The target is a TfoX/Sxy family protein from Rhodobacterales, or possibly one domain of it. The site is an almost entirely helical surface that mixes hydrophobic and polar side chains, and the binder is a nanobody.

Target sequence: MDQHSIAVGKLKNIGPTVARRLNEIGIHSKSDLERVGVVTAYCEVKQRYPEASIPVCYYLYSLEGALKNQHWDEIGDDVKLSLKERANRFWNALS

Starting nanobody: EVQLVESGGGLVQAGGSLRLSCAASGFTVSDYVMGWYRQAPGKQRVVVASILIAGNTFYANSVKGRFTISRDNAKNTVYLQMNSLKPEDTAVYYCARINPREVDVLFSWGQGTQVTVSS

Computed backbone of the complex, before any changes:
């Protein structure tokens, strides 16, 4: 583990609930999130919480922005679309 | 380069068990989402079980409670323990590496191993 990596709960866009859910799937730092990837992390949380509404925009854009130190609503529309398409394809591959 | 070699298939009576193995080379299994898929004659290949990078697992409803996916990172191998087998489990079973990091989800497939469950 990279000793200089920022705790995932201290990243932009990541509040206590999201941080806890990421911790539950083994993501504790920015470095962990980079290794796992935003789409995979989203799908792992979604798999763990099948009854919960996990909006694409809150998790995918928030996690992408967290890696870029960017507010989730400032992510470009083409990046948002790419994230949504990749997440849907990956989820369908799992289920 | 990237290779997935399935083994452990065969003929088994209903109620029996088999353990499938997927030996991987050219990549580290714990860096990817890995899965077992199956294809019965005349049907589409469908997911049976997946193991995610963090180790969480997903199962098709038809196998939940009977099948267990696992991985041994030291041997770079993924397993499917199949218990309480039924004739409807008869299929070719494929190991897959799933990489969602590109524009399209990329699959790397093994050649498959036949599982035949007699009634």
């Amino acid at each position: 583990m990279d000793q200089h990596s920022i705790a995932v709960g201290k990243l932009k866009n990541i509040g206590p609930t999201v941080a806890r859910r990421l911790n539950e799937i083994g993501i504790h730092s920015k470095s962990d999130l980079e290794r796992v990837g935003v789409v995979t992390a989203y799908c792992e949380v979604k798999q763990r919480y099948p009854e919960a509404s996990i909006p694409v925009c809150y998790y995918l854009y928030s996690l992408e922005g967290a890696l870029k130190n960017q507010h989730w609503d400032e992510i470009g529309d083409d990046v948002k679309l790419s994230l949504k398409e990749r997440a849907n394809r990956f989820w369908n591959a799992l289920s | 380069e990237v290779q997935l070699v399935e083994s452990g298939g065969g003929l088994v009576q209903a109620g029996g068990s088999l353990r499938l193995s997927c030996a991987a080379s050219g990549f580290t299994v714990s860096d990817y989402v890995m899965g077992w898929y199956r294809q019965a004659p005349g049907k589409q290949r469908v997911v049976v079980a997946s193991i995610l990078i963090a180790g969480n697992t997903f199962y098709a409803n038809s196998v939940k409670g009977r099948f267990t996916i696992s991985r041994d990172n030291a041997k770079n191998t993924v397993y499917l323990q199949m218990n309480s087998l039924k004739p409807e489990d008869t299929a070719v079973y494929y190991c897959a590496r799933i990489n969602p990091r590109e524009v399209d989800v990329l699959f790397s497939w093994g050649q498959g191993t036949q599982v035949t469950v007699s009634s």

All structures and outcomes here are computed predictions, untested by experiment. Residues are numbered sequentially along each chain, with no antibody numbering scheme.

At the start, the binder's CDR2 loop lies against target Ile25, Val36, Thr40, Glu44, Gln47, Leu94 and Ser95, while CDR1 and CDR3 meet at target Phe90. Each step makes one or more swaps in the template, the best nanobody so far, and is judged against it.

Before S50R/R101F goes on the order sheet, does it hurt binding? Yes, predicted binding suffers. In the template, binder Ser50 grazes target Leu94, and binder Arg101 hydrogen-bonds to the backbone of target Arg35. The variant cannot be placed with confidence. Crowding at position 50 or the loss of a polar side chain at 101 could be responsible.

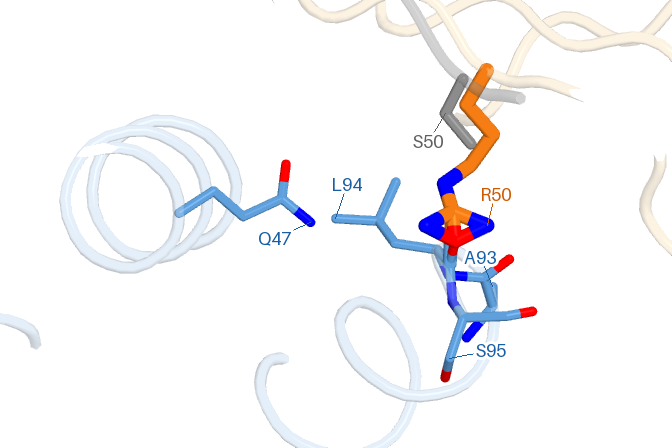
S50R beside target Gln47, Leu94 and Ser95, with the old side chain gray, the new one orange and target residues blue. The close-ups each come from a single predicted structure, whose polar contacts are dashed; some don't hold up in repeat predictions, and the text doesn't count them.

Does P100K reduce how well the binder holds on? No, the modelled hold is about the same, so the template stays. Binder Pro100 rests on target Phe90, whereas lysine hydrogen-bonds to the backbone of target Arg35. Binder Arg101 loses its own bond there and binder Glu102 gains a backbone bond to target Arg86, suggesting an even trade.

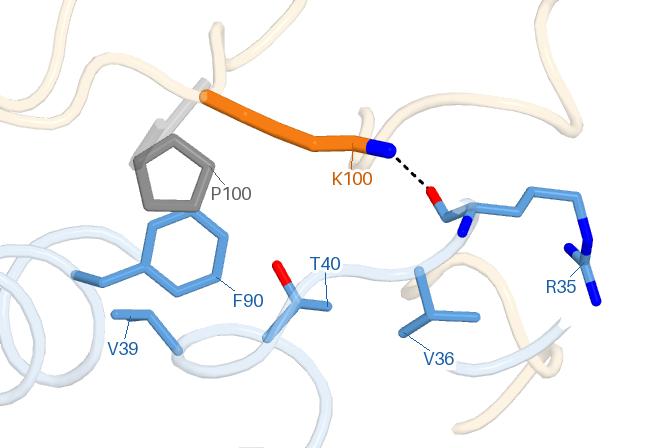
P100K with target Arg35, Val39 and Phe90.

How would you tag L52A: better, worse or tie? Worse, by prediction. Binder Leu52 fits against target Glu44 and Leu94, and with alanine no reliable docking emerges. A lone methyl group probably leaves that space underfilled.

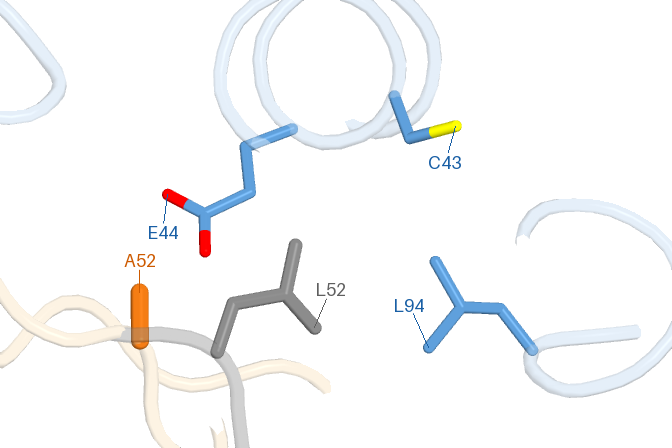
L52A with target Cys43, Glu44 and Leu94.

Is I53D/G55K a better binder, a worse binder or equivalent? A worse binder, as computed. Binder Ile53 leans on target Val36 and Thr40 and bonds through its backbone to target Glu44, which binder Gly55 just brushes. The variant's placement is uncertain. Aspartate may be ill suited to a partly nonpolar spot near a glutamate, or the loop may need glycine's flexibility.

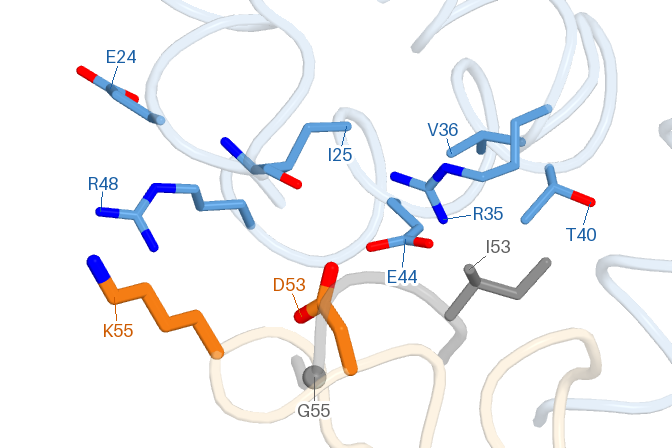
I53D/G55K laid onto the template's pose, near target Val36, Thr40 and Glu44.

Does F58W hurt or help binding? Neither, in the prediction, and it is not kept. Binder Phe58 contacts target Gln47, Leu94 and Ser95, but tryptophan retains only Ser95. Binder Leu52 shifts from target Leu94 to Gln47, and binder Pro100 picks up target Val39, which may compensate.

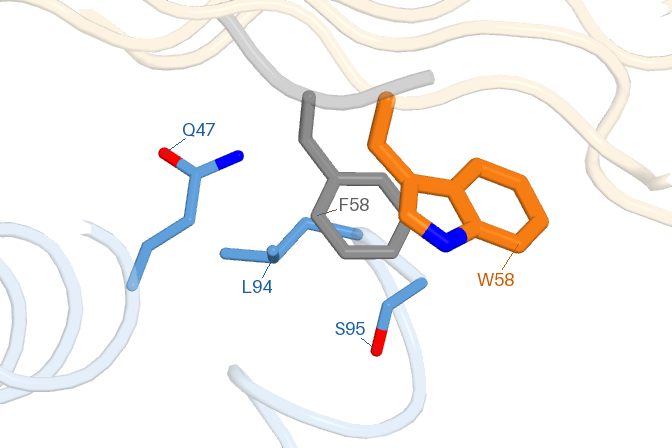
F58W with target Gln47, Leu94 and Ser95.

Any binding benefit from V33L/V103A? None, it is a predicted liability. Binder Val33 sits against target Phe90, while binder Val103 only skims target Arg86 and Arg89. With no dependable model of the new complex, crowding by the longer leucine is just one possibility, and the alanine could also contribute.

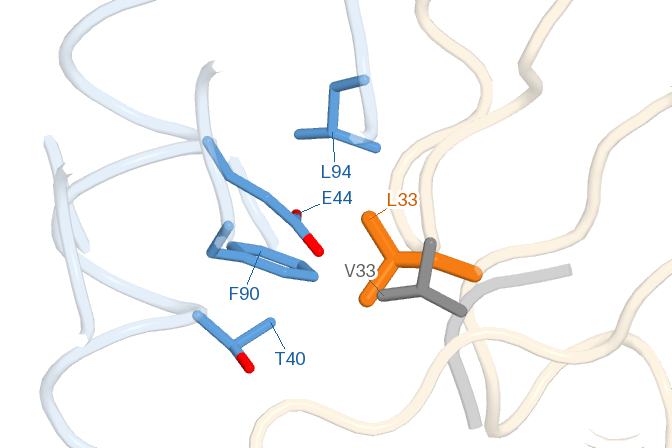
V33L with target Thr40, Phe90 and Leu94.

Before ordering R101W, should we expect it to hurt binding? Yes, computed binding suffers. Binder Arg101 donates a hydrogen bond to the backbone of target Arg35, and the tryptophan variant finds no convincing position. Since the phenylalanine variant also falls behind, a bulky aromatic ring seems a poor fit here.

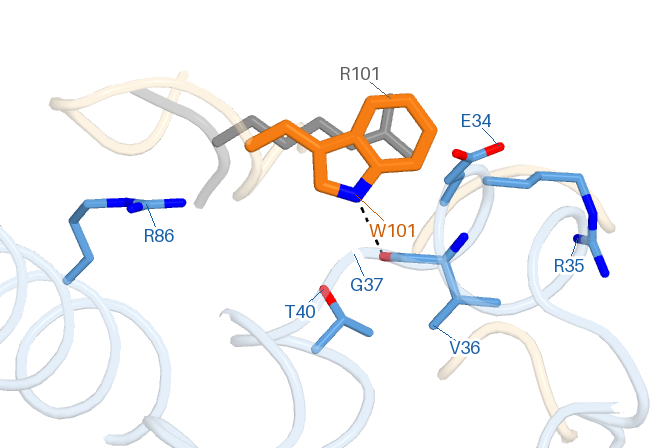
R101W with target Arg35, Val36 and Arg86.

Does V33Y/P100W loosen the binder's hold? Yes, the predicted hold is reduced. Binder Val33 and Pro100 both touch target Phe90, and the variant has no trustworthy docked structure. Aromatic rings can stack with phenylalanine, but these two may need more room than the site offers.

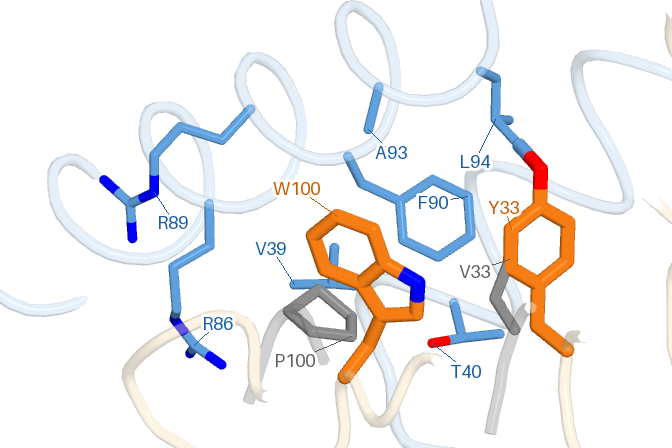
V33Y/P100W with target Val39, Arg89, Phe90 and Leu94.

Better, worse or tie for F58I/R101T? Better, as modelled, and it becomes the template. Binder Ile58 keeps phenylalanine's contacts with target Gln47, Leu94 and Ser95. Binder Thr101 gives up the bond to target Arg35 and merely grazes target Arg86.

Elsewhere, binder Val33 and Ile98 gain target Leu94, binder Leu52 moves from that leucine to target Gln47, and binder Asp104 loses its salt bridge to target Arg89. Improved hydrophobic packing may outweigh the lost polar bonds, though neither swap can be credited alone.

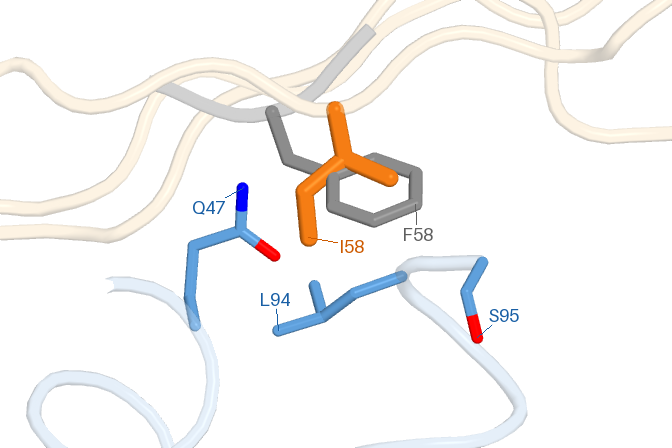
F58I with target Gln47, Leu94 and Ser95.

How does L52I/E102D rate: better binder, worse binder or equivalent? A worse binder, by prediction. Binder Ile52 keeps target Glu44 but loses Gln47. Binder Asp102 replaces packing against target Arg86 with backbone hydrogen bonds to target Ser82 and Arg86. The salt bridge from binder Asp104 returns, yet binder Val47 and Ile98 both lose target Leu94, again suggesting that packing counts for more.

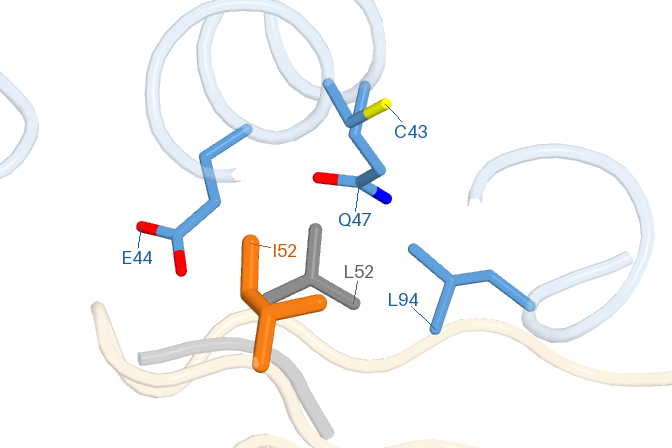
L52I with target Glu44, Gln47 and Leu94.

Would you say D104G hurts or helps? It helps predicted binding and is carried forward. Aspartate and glycine alike make only glancing contact with target Arg89, so the contacts do not explain the gain. Glycine may let CDR3 bend more comfortably.

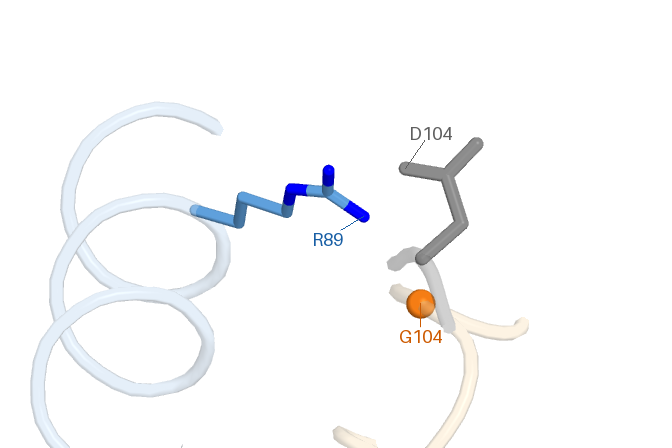
D104G with target Arg89.

Is there any benefit from N99I? Yes, a predicted benefit, and the swap joins the template. Binder position 99 stays at the fringe of target Phe90, and binder Val105 even loses its packing against that ring. The cause is not evident at the interface and may lie within the loop.

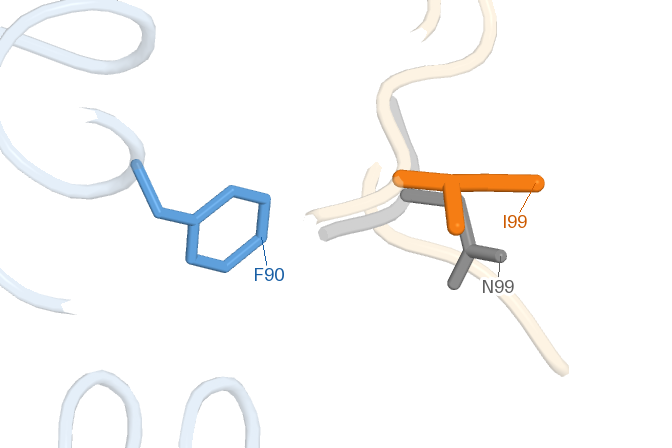
N99I with target Phe90.

Before S50T/T101R is ordered, does it hurt binding? No, it is computed to be essentially neutral, and the template stands. Serine and threonine at binder position 50 both touch target Leu94 and hydrogen-bond to its backbone. Either residue at binder position 101 scarcely reaches target Arg86. Binder Val105 regains target Phe90 without a clear payoff.

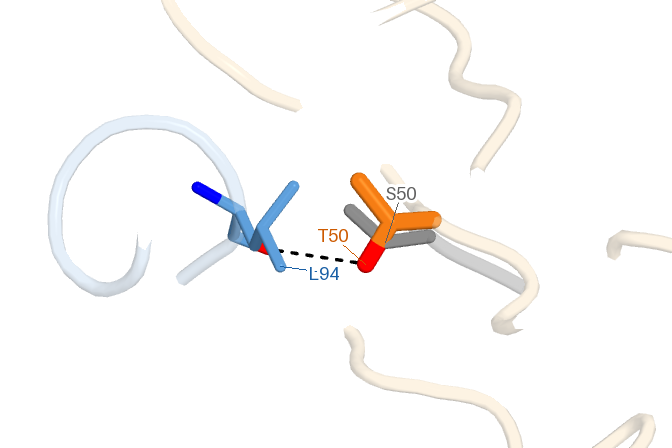
S50T with target Leu94.

Might L52Q/T57Q reduce the hold on the target? Yes, the modelled hold weakens. Binder Gln52 keeps target Glu44 but loses Gln47, while the backbone bond from binder position 57 to target Gln47 survives. That points toward the loss of leucine, in line with L52A, though the swaps are not separated.

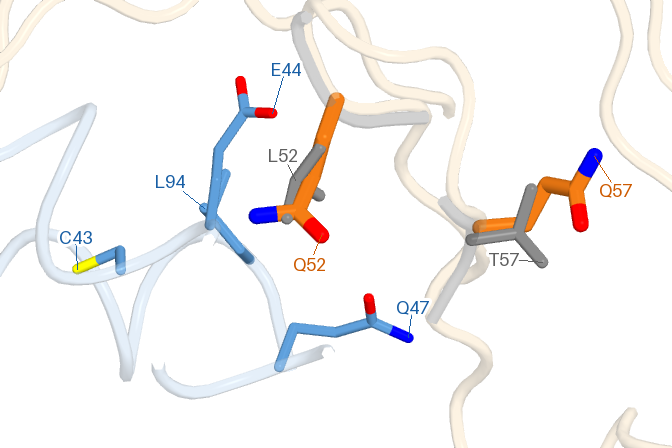
L52Q/T57Q with target Glu44, Gln47 and Leu94.

Which tag fits I98H/G104Q: better, worse or tie? Worse, by a wide predicted margin. Binder Ile98 nestles against target Phe90 and Leu94, binder Gly104 hardly meets target Arg89, and the variant cannot be docked reliably. Histidine may be too polar for that hydrophobic patch, and glutamine may undo the advantage of glycine.

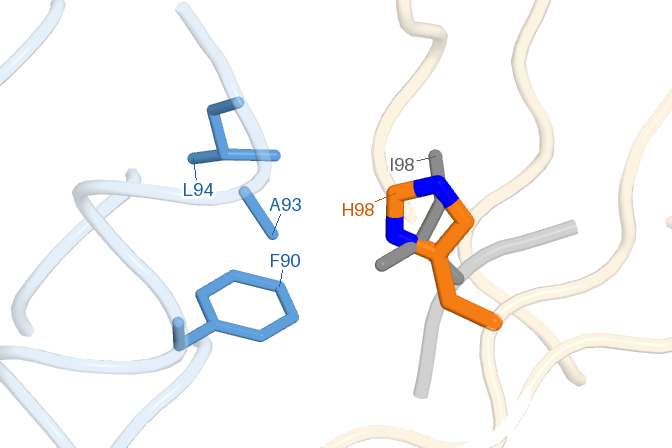
I98H with target Phe90, Ala93 and Leu94.

Does L52H/I53R make a better, worse or equivalent binder? A far worse one, as computed. Binder His52 keeps target Glu44 but drops Gln47. Binder Arg53 trades a backbone bond to target Glu44 for a salt bridge and touches target Val36, but brings its positive charge near target Arg35.

Binder Val105 regains target Phe90, while binder Val33 loses it and binder Ala54 loses target Ile25 and Glu44. Repulsion and a displaced CDR2 plausibly cost more than the salt bridge returns.

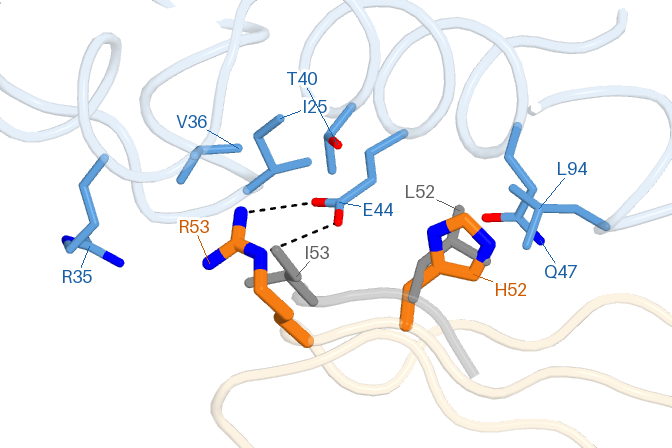
L52H/I53R with target Ile25, Arg35, Val36 and Glu44.

Does A54S/I98L help or hurt? It helps modelled binding and becomes the template. Binder Ser54 keeps alanine's contact with target Ile25 and backbone bond to target Glu44, and its hydroxyl adds a hydrogen bond to that glutamate. Binder Leu98 stays on target Phe90 and exchanges Leu94 for Ala93. Binder Leu52 recovers target Leu94, and binder Asn56 now touches and hydrogen-bonds to target Gln47. Either swap, or both, may supply the gain.

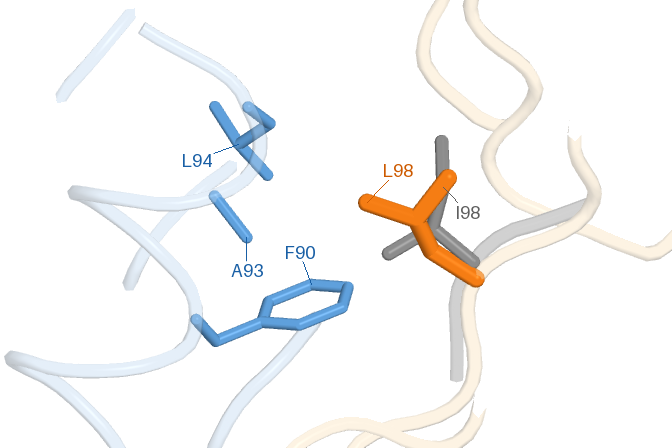
I98L with target Phe90, Ala93 and Leu94.

Any binding benefit from S54T? None, it is a large predicted liability. Binder Thr54 still touches target Ile25 and bonds through its side chain to target Glu44, but the backbone bond to that glutamate disappears. The added methyl group probably pushes the loop out of a close fit that alanine and serine both allow.

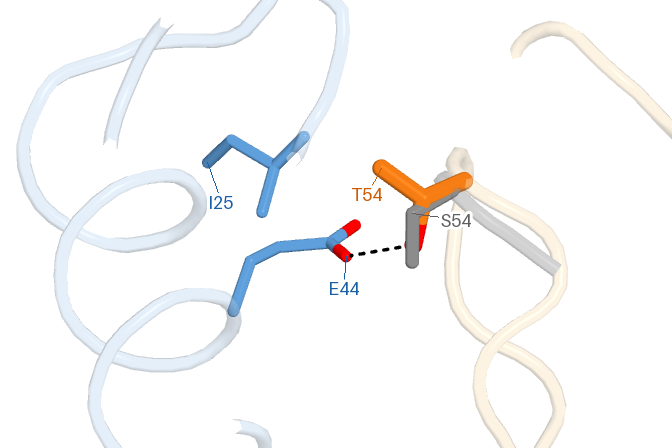
S54T with target Ile25 and Glu44.

The best design of the series carries A54S/F58I/I98L/N99I/R101T/D104G. It ranks far above the start, and its interface is predicted with confidence.

Final nanobody: EVQLVESGGGLVQAGGSLRLSCAASGFTVSDYVMGWYRQAPGKQRVVVASILISGNTIYANSVKGRFTISRDNAKNTVYLQMNSLKPEDTAVYYCARLIPTEVGVLFSWGQGTQVTVSS

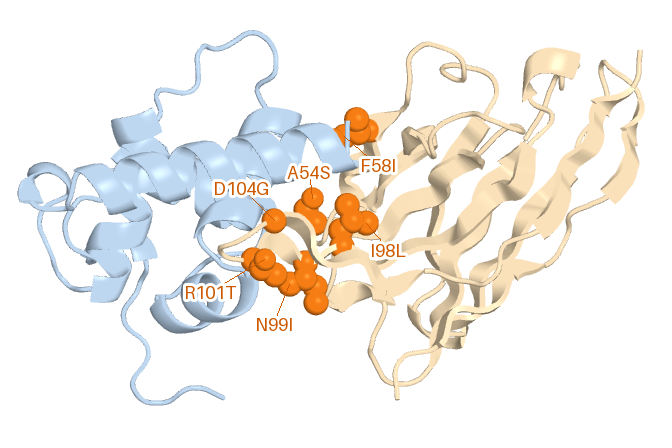
The whole final complex, with the target pale blue, the binder pale orange and side chains that differ from the start as orange spheres.

The predictions favor a binder that covers target Phe90, Ala93 and Leu94 with modestly sized hydrophobic side chains, supplied here by binder Val33, Val47, Leu52, Ile58, Leu98, Pro100 and Val105. Binder Tyr37 and Ser50 add hydrogen bonds to the backbone of that helix. Leucine is preferred at binder position 52, where every variant that replaces it does worse.

They also favor a CDR2 that lies close enough for the backbone of binder Ile53 and Ser54 to bond to target Glu44, and for binder Asn56 and Thr57 to bond to target Gln47. This appears to require a small, unbranched residue at binder position 54. In CDR3, Ile99 and Gly104 are favored despite making little contact.

The binder residues that the predictions argue against are threonine at 54 and large aromatics at 101. On the weaker evidence of paired swaps, they also disfavor charge at 53, histidine at 98, arginine at 50 and extra bulk at 33. A new salt bridge is not expected to pay when the surrounding packing or backbone hydrogen bonds are lost with it.